Two Helices Against a TonB Protein: A Study in Interface Chemistry

The target was an energy transducer TonB protein from the bacterium Mucilaginibacter, possibly represented here by a single domain. TonB proteins help pass energy from the inner membrane of a bacterium to transporters in its outer membrane. The binder was a minibinder of 85 residues, built mainly from two helices. Its effects on binding were predicted by scoring interfaces that were themselves models, so neither the structures nor the outcomes below were measured.

Target sequence: MKYLLIIICAFTYTSAKAQTDTLTAADTAVYIAVQQPVEFPGGPEKLKTTVAKMVRYPADAREKRIQGKVIVSFIVEKDGKLTHLKILQHLSDDTDAEALRVVGNLPKWKPGVQSGKVIRQEWTVAVPFYLGEFKMF

Starting binder sequence: SFEEDMKELSEIEAQVIKNFKAQAEQIILVYKIKMENNKGSSEEKKMEITRDFMKNMADNIAIFLQQMFQVHKLMLLAQIKEALN

Co-folded model of the target and the binder:
């Protein structure tokens, strides 16, 4: 973004001395900053801690010692909202419902960018349910 | 300066690699889960899932190669400019 704009300005300003067809600033700008996937604000480590703080282990799943991951798929819209939430990998009815609640309450994501345009992009998040974190009690 | 330019290009290189890996991991994960969920499905459905995976991965690889070429081209030009100065 900032670096791309600096490169564009430098090439266009420096004049005709280096005016080969292959080194125009426009060509460089298009090729350097073409794709960025969706990203949770603060990156993947922040996503993990945010999900961990939000998860409420369902009482019956804990009693039955149900453990594993629920994988939720969704679309990150151009405005960063999450839509079309669905369970891609099931664990149990109660854990699946909790995973949908958690993902549905995440803050807006940074949307994906392709060819300089904001796009709608499918993504997934794992919501873990493991009792090992409570063994110390 | 040359050092500052090379540092910025190196940071872009790292971001390009990070973006490629993140996208590739998502494409692979979705493929594995969709194939698992469709073990009993028709061969046409399985072929559709595989075709989507191949297309998405090929697109990801093409973008990665294009971006890496441009980053390394700019690094080389910066090195040549420094050597000639």
């Amino acid at each position: 973004m900032k670096y791309l704009l600096i490169i564009i300005c430098a090439f266009t300003y420096t004049s005709a001395k280096a005016q080969t067809d292959t080194l125009t600033a426009a060509d460089t700008a298009v090729y350097i900053a073409v794709q960025q996937p969706v990203e949770f604000p603060g990156g993947p480590e922040k996503l993990k801690t945010t999900v961990a703080k939000m998860v409420r282990y369902p009482a019956d799943a804990r009693e039955k010692r149900i453990q594993g991951k629920v994988i939720v798929s969704f679309i990150v819209e151009k405005d960063g909202k999450l839509t079309h939430l669905k369970i891609l990998q099931h664990l149990s009815d109660d854990t699946d419902a909790e995973a949908l609640r958690v993902v549905g309450n995440l803050p807006k994501w940074k949307p994906g960018v392709q060819s300089g345009k904001v796009i709608r992009q499918e993504w997934t998040v794992a919501v873990p349910f493991y009792l090992g974190e409570f063994k110390m009690f | 300066s040359f050092e500052e330019d090379m540092k910025e290009l190196s940071e872009i290189e790292a971001q390009v690699i990070k973006n490629f890996k993140a996208q590739a991991e998502q494409i692979i994960l979705v493929y594995k889960i969709k194939m698992e969920n469709n073990k009993g499905s028709s061969e046409e459905k399985k072929m559709e899932i595989t075709r989507d995976f191949m297309k998405n991965m090929a697109d990801n690889i093409a973008i990665f190669l294009q971006q890496m070429f441009q980053v390394h081209k700019l690094m080389l030009l910066a090195q040549i400019k420094e050597a000639l100065n």

The site on the target had three parts. The first was a helical stretch near the start of the chain, including K2, Y3, L4, I6, I7, A10 and F11, which offered mostly nonpolar side chains with one positive charge. The second was a loop running from I32 through A33, V34, Q35, Q36 and P37 to E39, greasy at its beginning and more polar further on. The third was a set of strand residues, I71, L88, Q89, Q121, W123 and T124, where nonpolar surface sat beside groups able to form hydrogen bonds.

In the starting model, the binder's first helix did much of the work. Its I12 lay against target I32, Q26 met W123 and T124, and I33 covered I71 and L88. The side chain of binder N37 formed a hydrogen bond to the backbone of L88. From the second helix, I63 rested on Q35 and L74 on I32. This starting binder was the first template, the design against which the next one was compared.

The first design carried I28V, a replacement in the first helix. I28 made no lasting contact with the target, although its neighbor I27 faced the site. The design was a better predicted binder than the template, by a plain margin, and became the new template. V28 did not touch the target either. The modelled pose shifted, and binder Q23 now lay against W123. Valine is slightly smaller than isoleucine and equally nonpolar, but the contacts do not show why that should help.

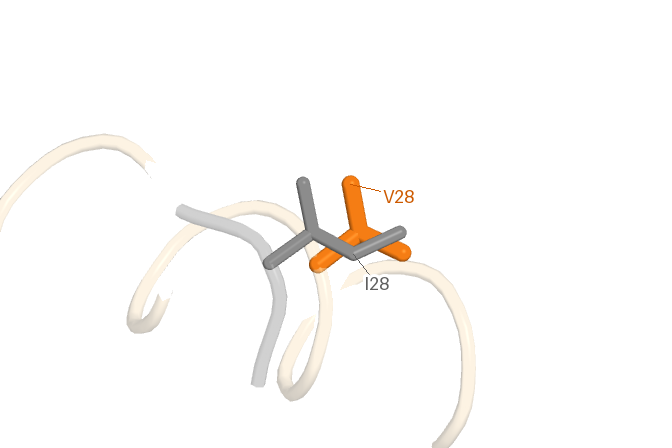
Close-up of the I28V replacement, with the old side chain in gray and the new one in orange; the target, colored blue in these close-ups, has no residue near enough to be drawn. The close-ups each come from a single predicted structure, whose polar contacts are dashed; some don't hold up in repeat predictions, and the text doesn't count them.

The next design carried L74M in the second helix. In the new template, L74 had no steady partner on the target. The replacement was disfavored by the calculation, and the template stayed as it was. M74 did reach target A29 and I32, but the pose shifted and binder Q23 lost its contacts with P37 and W123. Those losses may have outweighed the new nonpolar contacts, though the shift makes this uncertain.

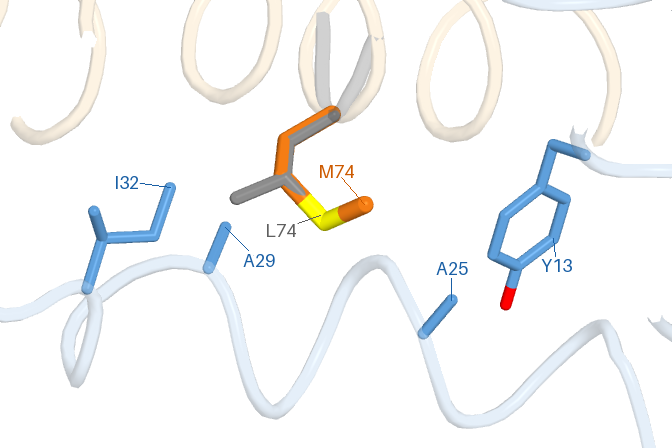
Close-up of the L74M replacement, with the old binder laid onto the new pose and target residues Y13, A25, A29 and I32 drawn.

A14E placed a larger, negatively charged side chain in the first helix, where A14 had touched nothing on the target. This design was a poorer predicted binder, and the template was kept. E14 made no steady contact of its own, and the pose shifted. The listed contacts do not account for the loss.

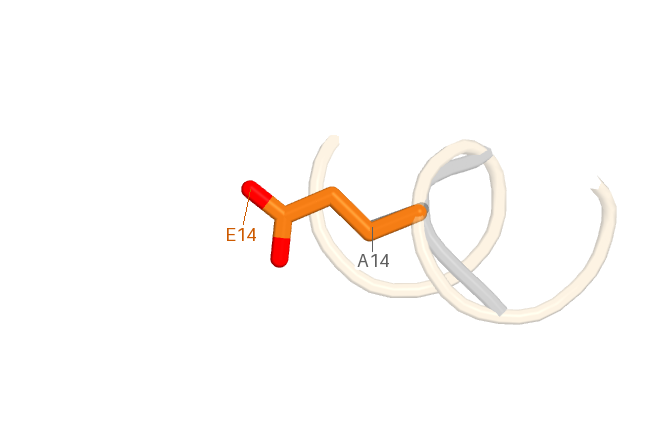
Close-up of the A14E replacement, with the old binder laid onto the new pose and no target residue near enough to be drawn.

Next came N60L, in the second helix. N60, a polar residue, had no lasting contact with the target. The replacement was predicted to boost binding by a large margin, and the design became the template. L60 lay against A33 in the target's loop, a nonpolar pairing that plausibly suits leucine better than asparagine. The pose also shifted, and binder D5 gained a salt bridge with K2, a hydrogen bond to Y3 and packing against Y3. How much of the gain belonged to L60 itself cannot be read from this comparison alone.

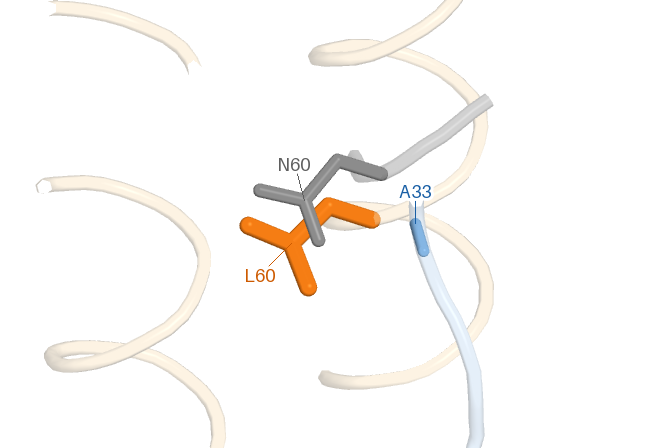
Close-up of the N60L replacement, with target residue A33 drawn.

L9I exchanged one nonpolar side chain for another of the same size but different shape. In the template, L9 of the first helix rested on target Y3. The replacement was predicted to be harmless, with binding about level, and the template did not change. I9 made no steady contact, and the model also lost the D5 salt bridge with K2, the packing of D5 on Y3 and that of I12 on I7. That so much could go at so little predicted cost suggests that these contacts added little to the calculation.

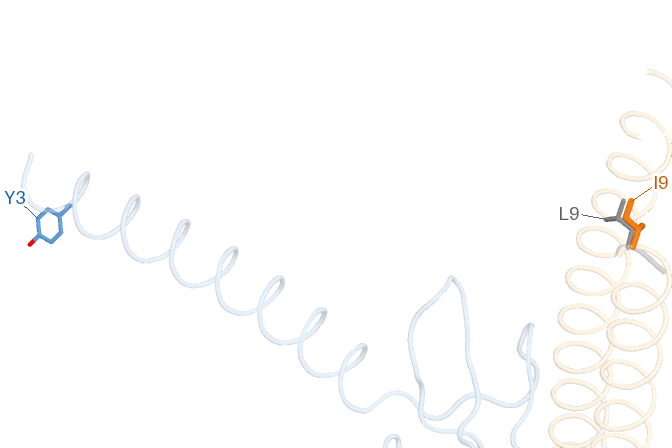
Close-up of the L9I replacement, with target residue Y3 drawn.

Q15M replaced a polar side chain in the first helix with a nonpolar one. Q15 only grazed Q36 in the target's loop. The calculation neither favored nor disfavored the design, which left the template in place. M15 turned to a different partner, L4 in the target's helical stretch. Methionine is a natural match for a nonpolar leucine, but the new contact brought no predicted gain.

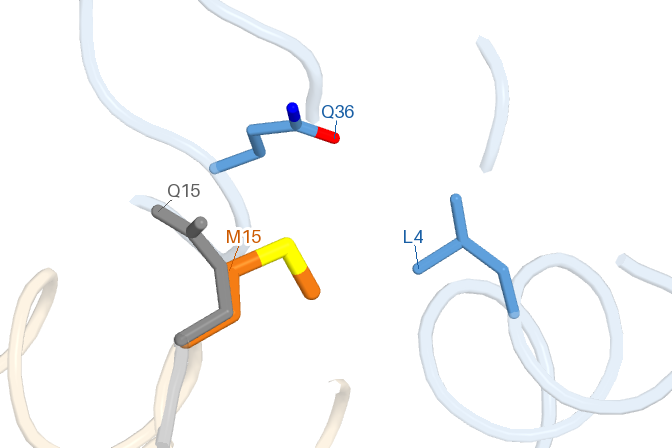
Close-up of the Q15M replacement, with target residues L4 and Q36 drawn.

L60F returned to the position in the second helix where the template's leucine lay against A33. The replacement was predicted to diminish binding severely, and the leucine was retained. F60 still touched A33, but contacts elsewhere disappeared: binder I12 with I7, V30 with L88, and I63 with A33. Phenylalanine is bulkier and aromatic, so a likely reading is that it was too large for the space that leucine had filled.

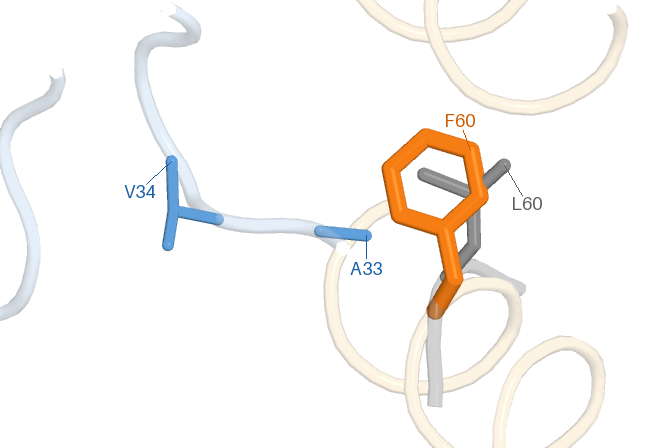
Close-up of the L60F replacement, with target residues A33 and V34 drawn.

I63P altered a residue one helical turn further along the second helix. I63 had packed against A33, V34 and Q35 in the target's loop. This design was a far poorer predicted binder, and the template stood. P63 made only slight contact with Q35. The pose shifted, and contacts from the first helix went too: E8 and I12 with Y3, and the hydrogen bond from N19 to Q36. Proline fits poorly within a helix and covers less nonpolar surface than isoleucine, and either property could have contributed.

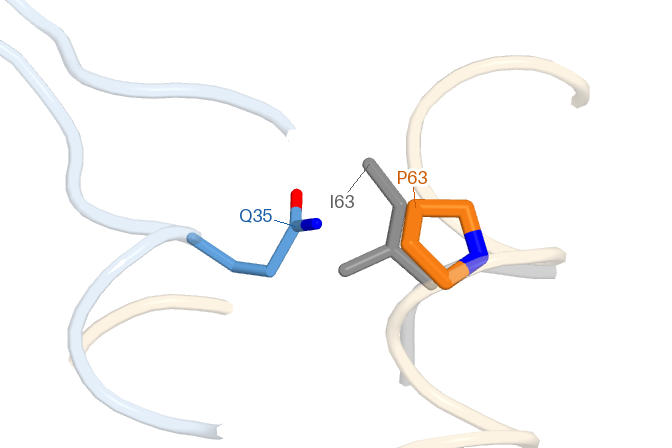
Close-up of the I63P replacement, with the old binder laid onto the new pose and target residue Q35 drawn.

I33V trimmed a nonpolar side chain near the end of the first helix. I33 had covered I71, L88 and Q89 on the target's strands. The change was predicted to be harmless, leaving binding about where it was and the template unaltered. V33 kept L88 and Q89 but lost I71, which binder L29 now touched instead, while V30 lost L88. The smaller side chain was still nonpolar, which may be why the site tolerated it.

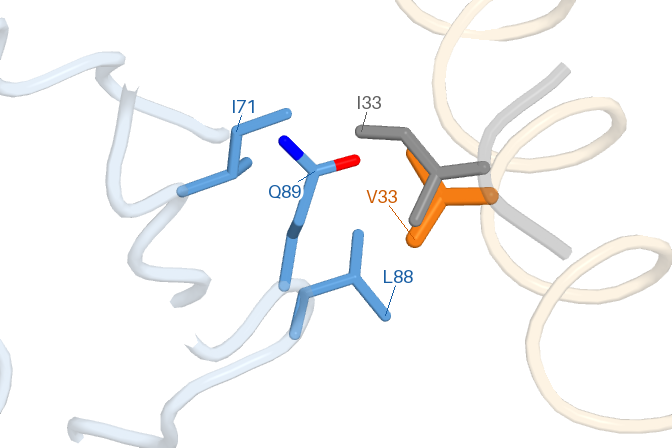
Close-up of the I33V replacement, with target residues I71, L88 and Q89 drawn.

L74M was then made in the current template, which now carried L60. Here L74 packed against Y3 and I7 in the target's helical stretch, unlike in the earlier template. This time the predicted binding was essentially unchanged, and the template kept its leucine. M74 held on to Y3 but not I7. Both side chains are nonpolar and similar in size, which fits the mild result; the poorer outcome seen before arose in a different pose.

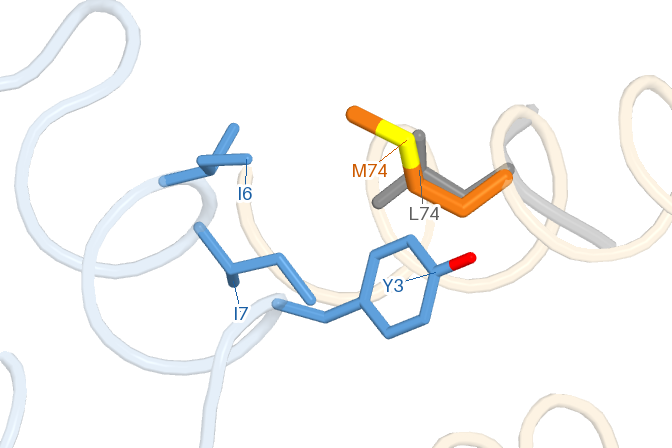
Close-up of the L74M replacement in the current template, with target residues Y3, I6 and I7 drawn.

D59N removed a negative charge from the second helix, next to L60. D59 made only slight contact with target A33. The calculation saw no real difference, and the template was unchanged. N59 had no steady contact. With no charged partner on the target for D59, losing its charge would be expected to matter little.

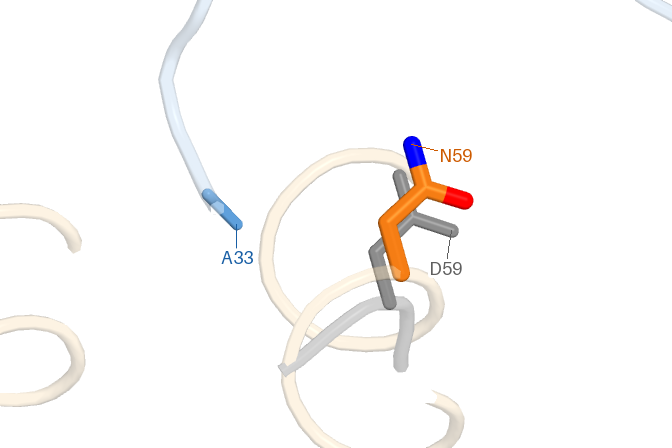
Close-up of the D59N replacement, with target residue A33 drawn.

V71L enlarged a nonpolar side chain in the second helix. V71 had packed against target I7. The design was predicted to bind about as well as the template, which remained in place. L71 met the same isoleucine, so the extra bulk kept the nonpolar pairing without adding a new partner.

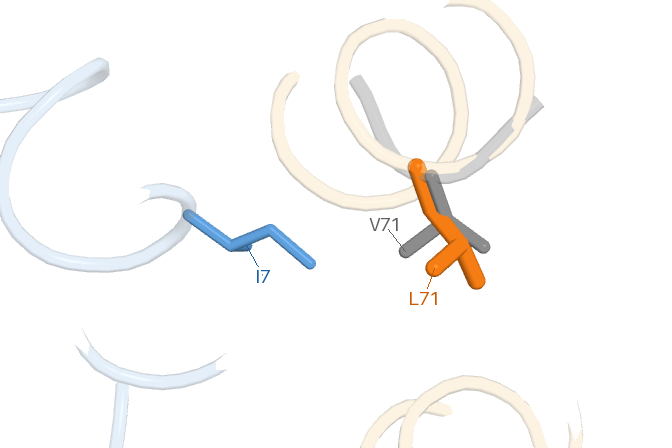
Close-up of the V71L replacement, with target residue I7 drawn.

I27K put a positive charge at a nonpolar position in the first helix, where I27 had rested on I32 in the target's loop. The replacement was predicted to be strongly harmful, and I27 stayed. K27 had no lasting contact, and the binder settled into a different pose. A charged side chain is a poor substitute for isoleucine against a nonpolar partner, which probably contributed.

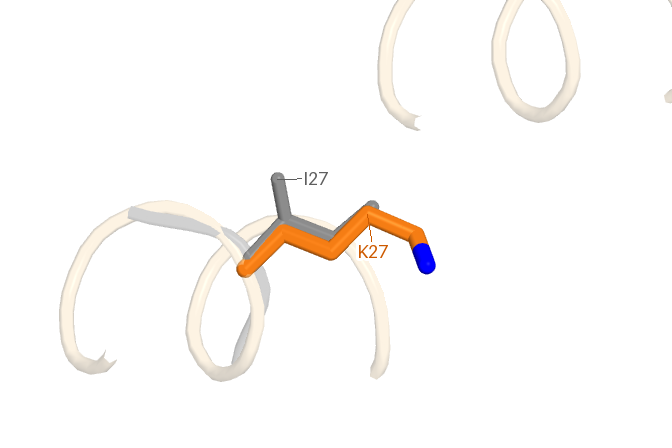
Close-up of the I27K replacement, with the old binder laid onto the new pose and no target residue near enough to be drawn.

E8D kept the negative charge but shortened the side chain. In the template, the side chain of E8 formed a hydrogen bond to the backbone of M1, and it also packed against M1 and Y3. The design was predicted to be neutral, and the template was not replaced. D8 made no steady contact, perhaps because it was too short, and V71 lost I7. The calculation seemed to place little weight on these contacts.

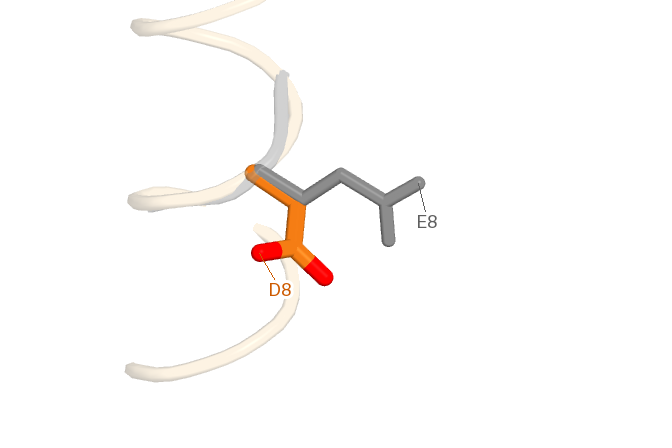
Close-up of the E8D replacement, with the old binder laid onto the new pose and no target residue near enough to be drawn.

L9A cut back the leucine that had packed against Y3. The outcome was again about level with the template, which stayed the same. A9 touched nothing on the target, and all three D5 contacts, two with Y3 and one with K2, were gone. Together with L9I, this hints that neither L9 nor the D5 contacts were central to the predicted strength.

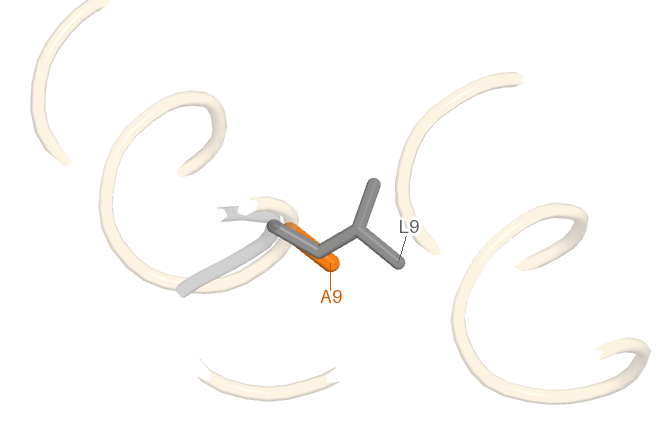
Close-up of the L9A replacement, with the old binder laid onto the new pose and no target residue near enough to be drawn.

I63A shortened the side chain that had packed against A33, V34 and Q35. It was predicted to diminish binding by a large margin, and the template kept its isoleucine. A63 made only slight contact with Q35, and the pose was different. Unlike proline, alanine is at ease in a helix, so the loss of nonpolar bulk is a likely part of the explanation.

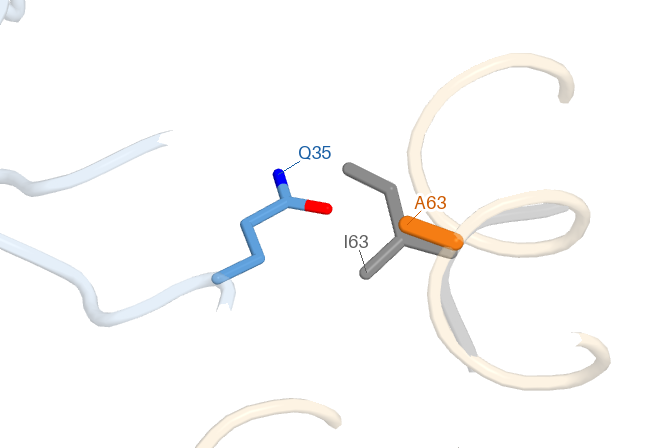
Close-up of the I63A replacement, with the old binder laid onto the new pose and target residue Q35 drawn.

A22I enlarged a small residue in the first helix that had packed against target W123. The replacement was predicted to be harmless but not helpful, so the template still stood. I22 kept W123, and binder K34 gained L88, while the salt bridge between K18 and E39 was lost. These changes may have offset one another.

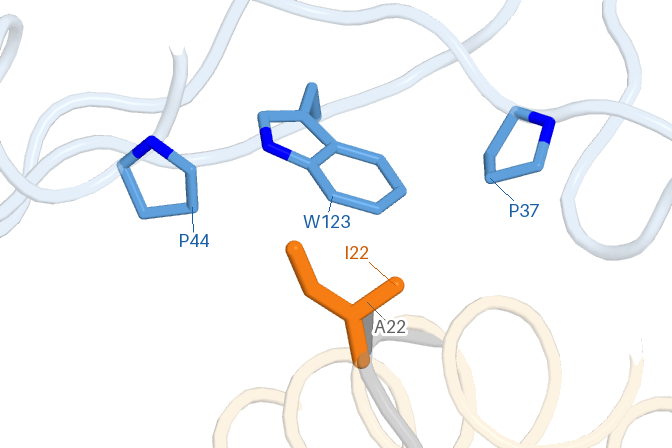
Close-up of the A22I replacement, with target residues P37, P44 and W123 drawn.

The best design overall was therefore the template set by N60L, which also carried I28V. It was predicted to bind far better than the starting binder, and its modelled interface was a confident one.

Final binder sequence: SFEEDMKELSEIEAQVIKNFKAQAEQIVLVYKIKMENNKGSSEEKKMEITRDFMKNMADLIAIFLQQMFQVHKLMLLAQIKEALN

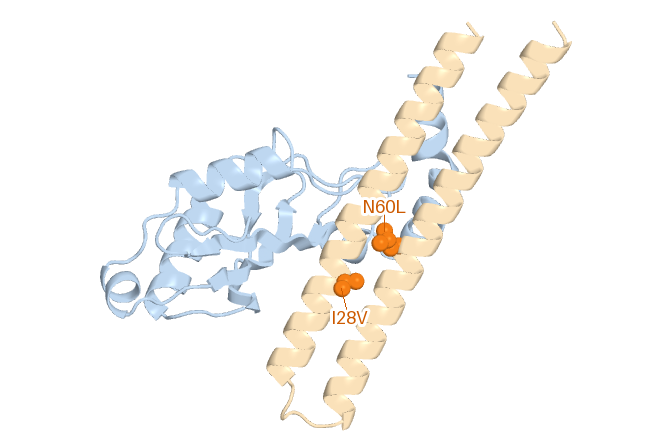
The whole final complex, with the target in pale blue, the binder in pale orange and the side chains that differ from the start shown as orange spheres.

What the predictions favor is a binder that fits the nonpolar beginning of the target's loop closely. Position 60 wants a medium-sized nonpolar side chain against A33: leucine was strongly favored over both asparagine and phenylalanine, although the pose shifted when it replaced asparagine. Position 63 wants the bulk of isoleucine against A33, V34 and Q35; alanine and proline both fared far worse. Position 27 wants a nonpolar residue near I32, and lysine there is best avoided.

Other contact positions were more forgiving. Position 33 accepted isoleucine or valine against the strands, position 71 accepted valine or leucine against I7, and position 22 accepted alanine or isoleucine beside W123. Position 74 took methionine without loss in the final template, but not in the earlier one. Positions 8 and 9 could lose their contacts with the start of the target at little predicted cost. Q26 and N37, whose side chains form hydrogen bonds with the target's strands, were never varied, so keeping them is prudent rather than proven.

Away from direct contact, valine was favored over isoleucine at position 28 and alanine over glutamate at position 14, for reasons the contacts do not reveal. The broader lesson is that the number of contacts was a poor guide here. Well-sized nonpolar side chains facing A33 and its neighbors mattered more to the predictions than extra polar contacts at the edge.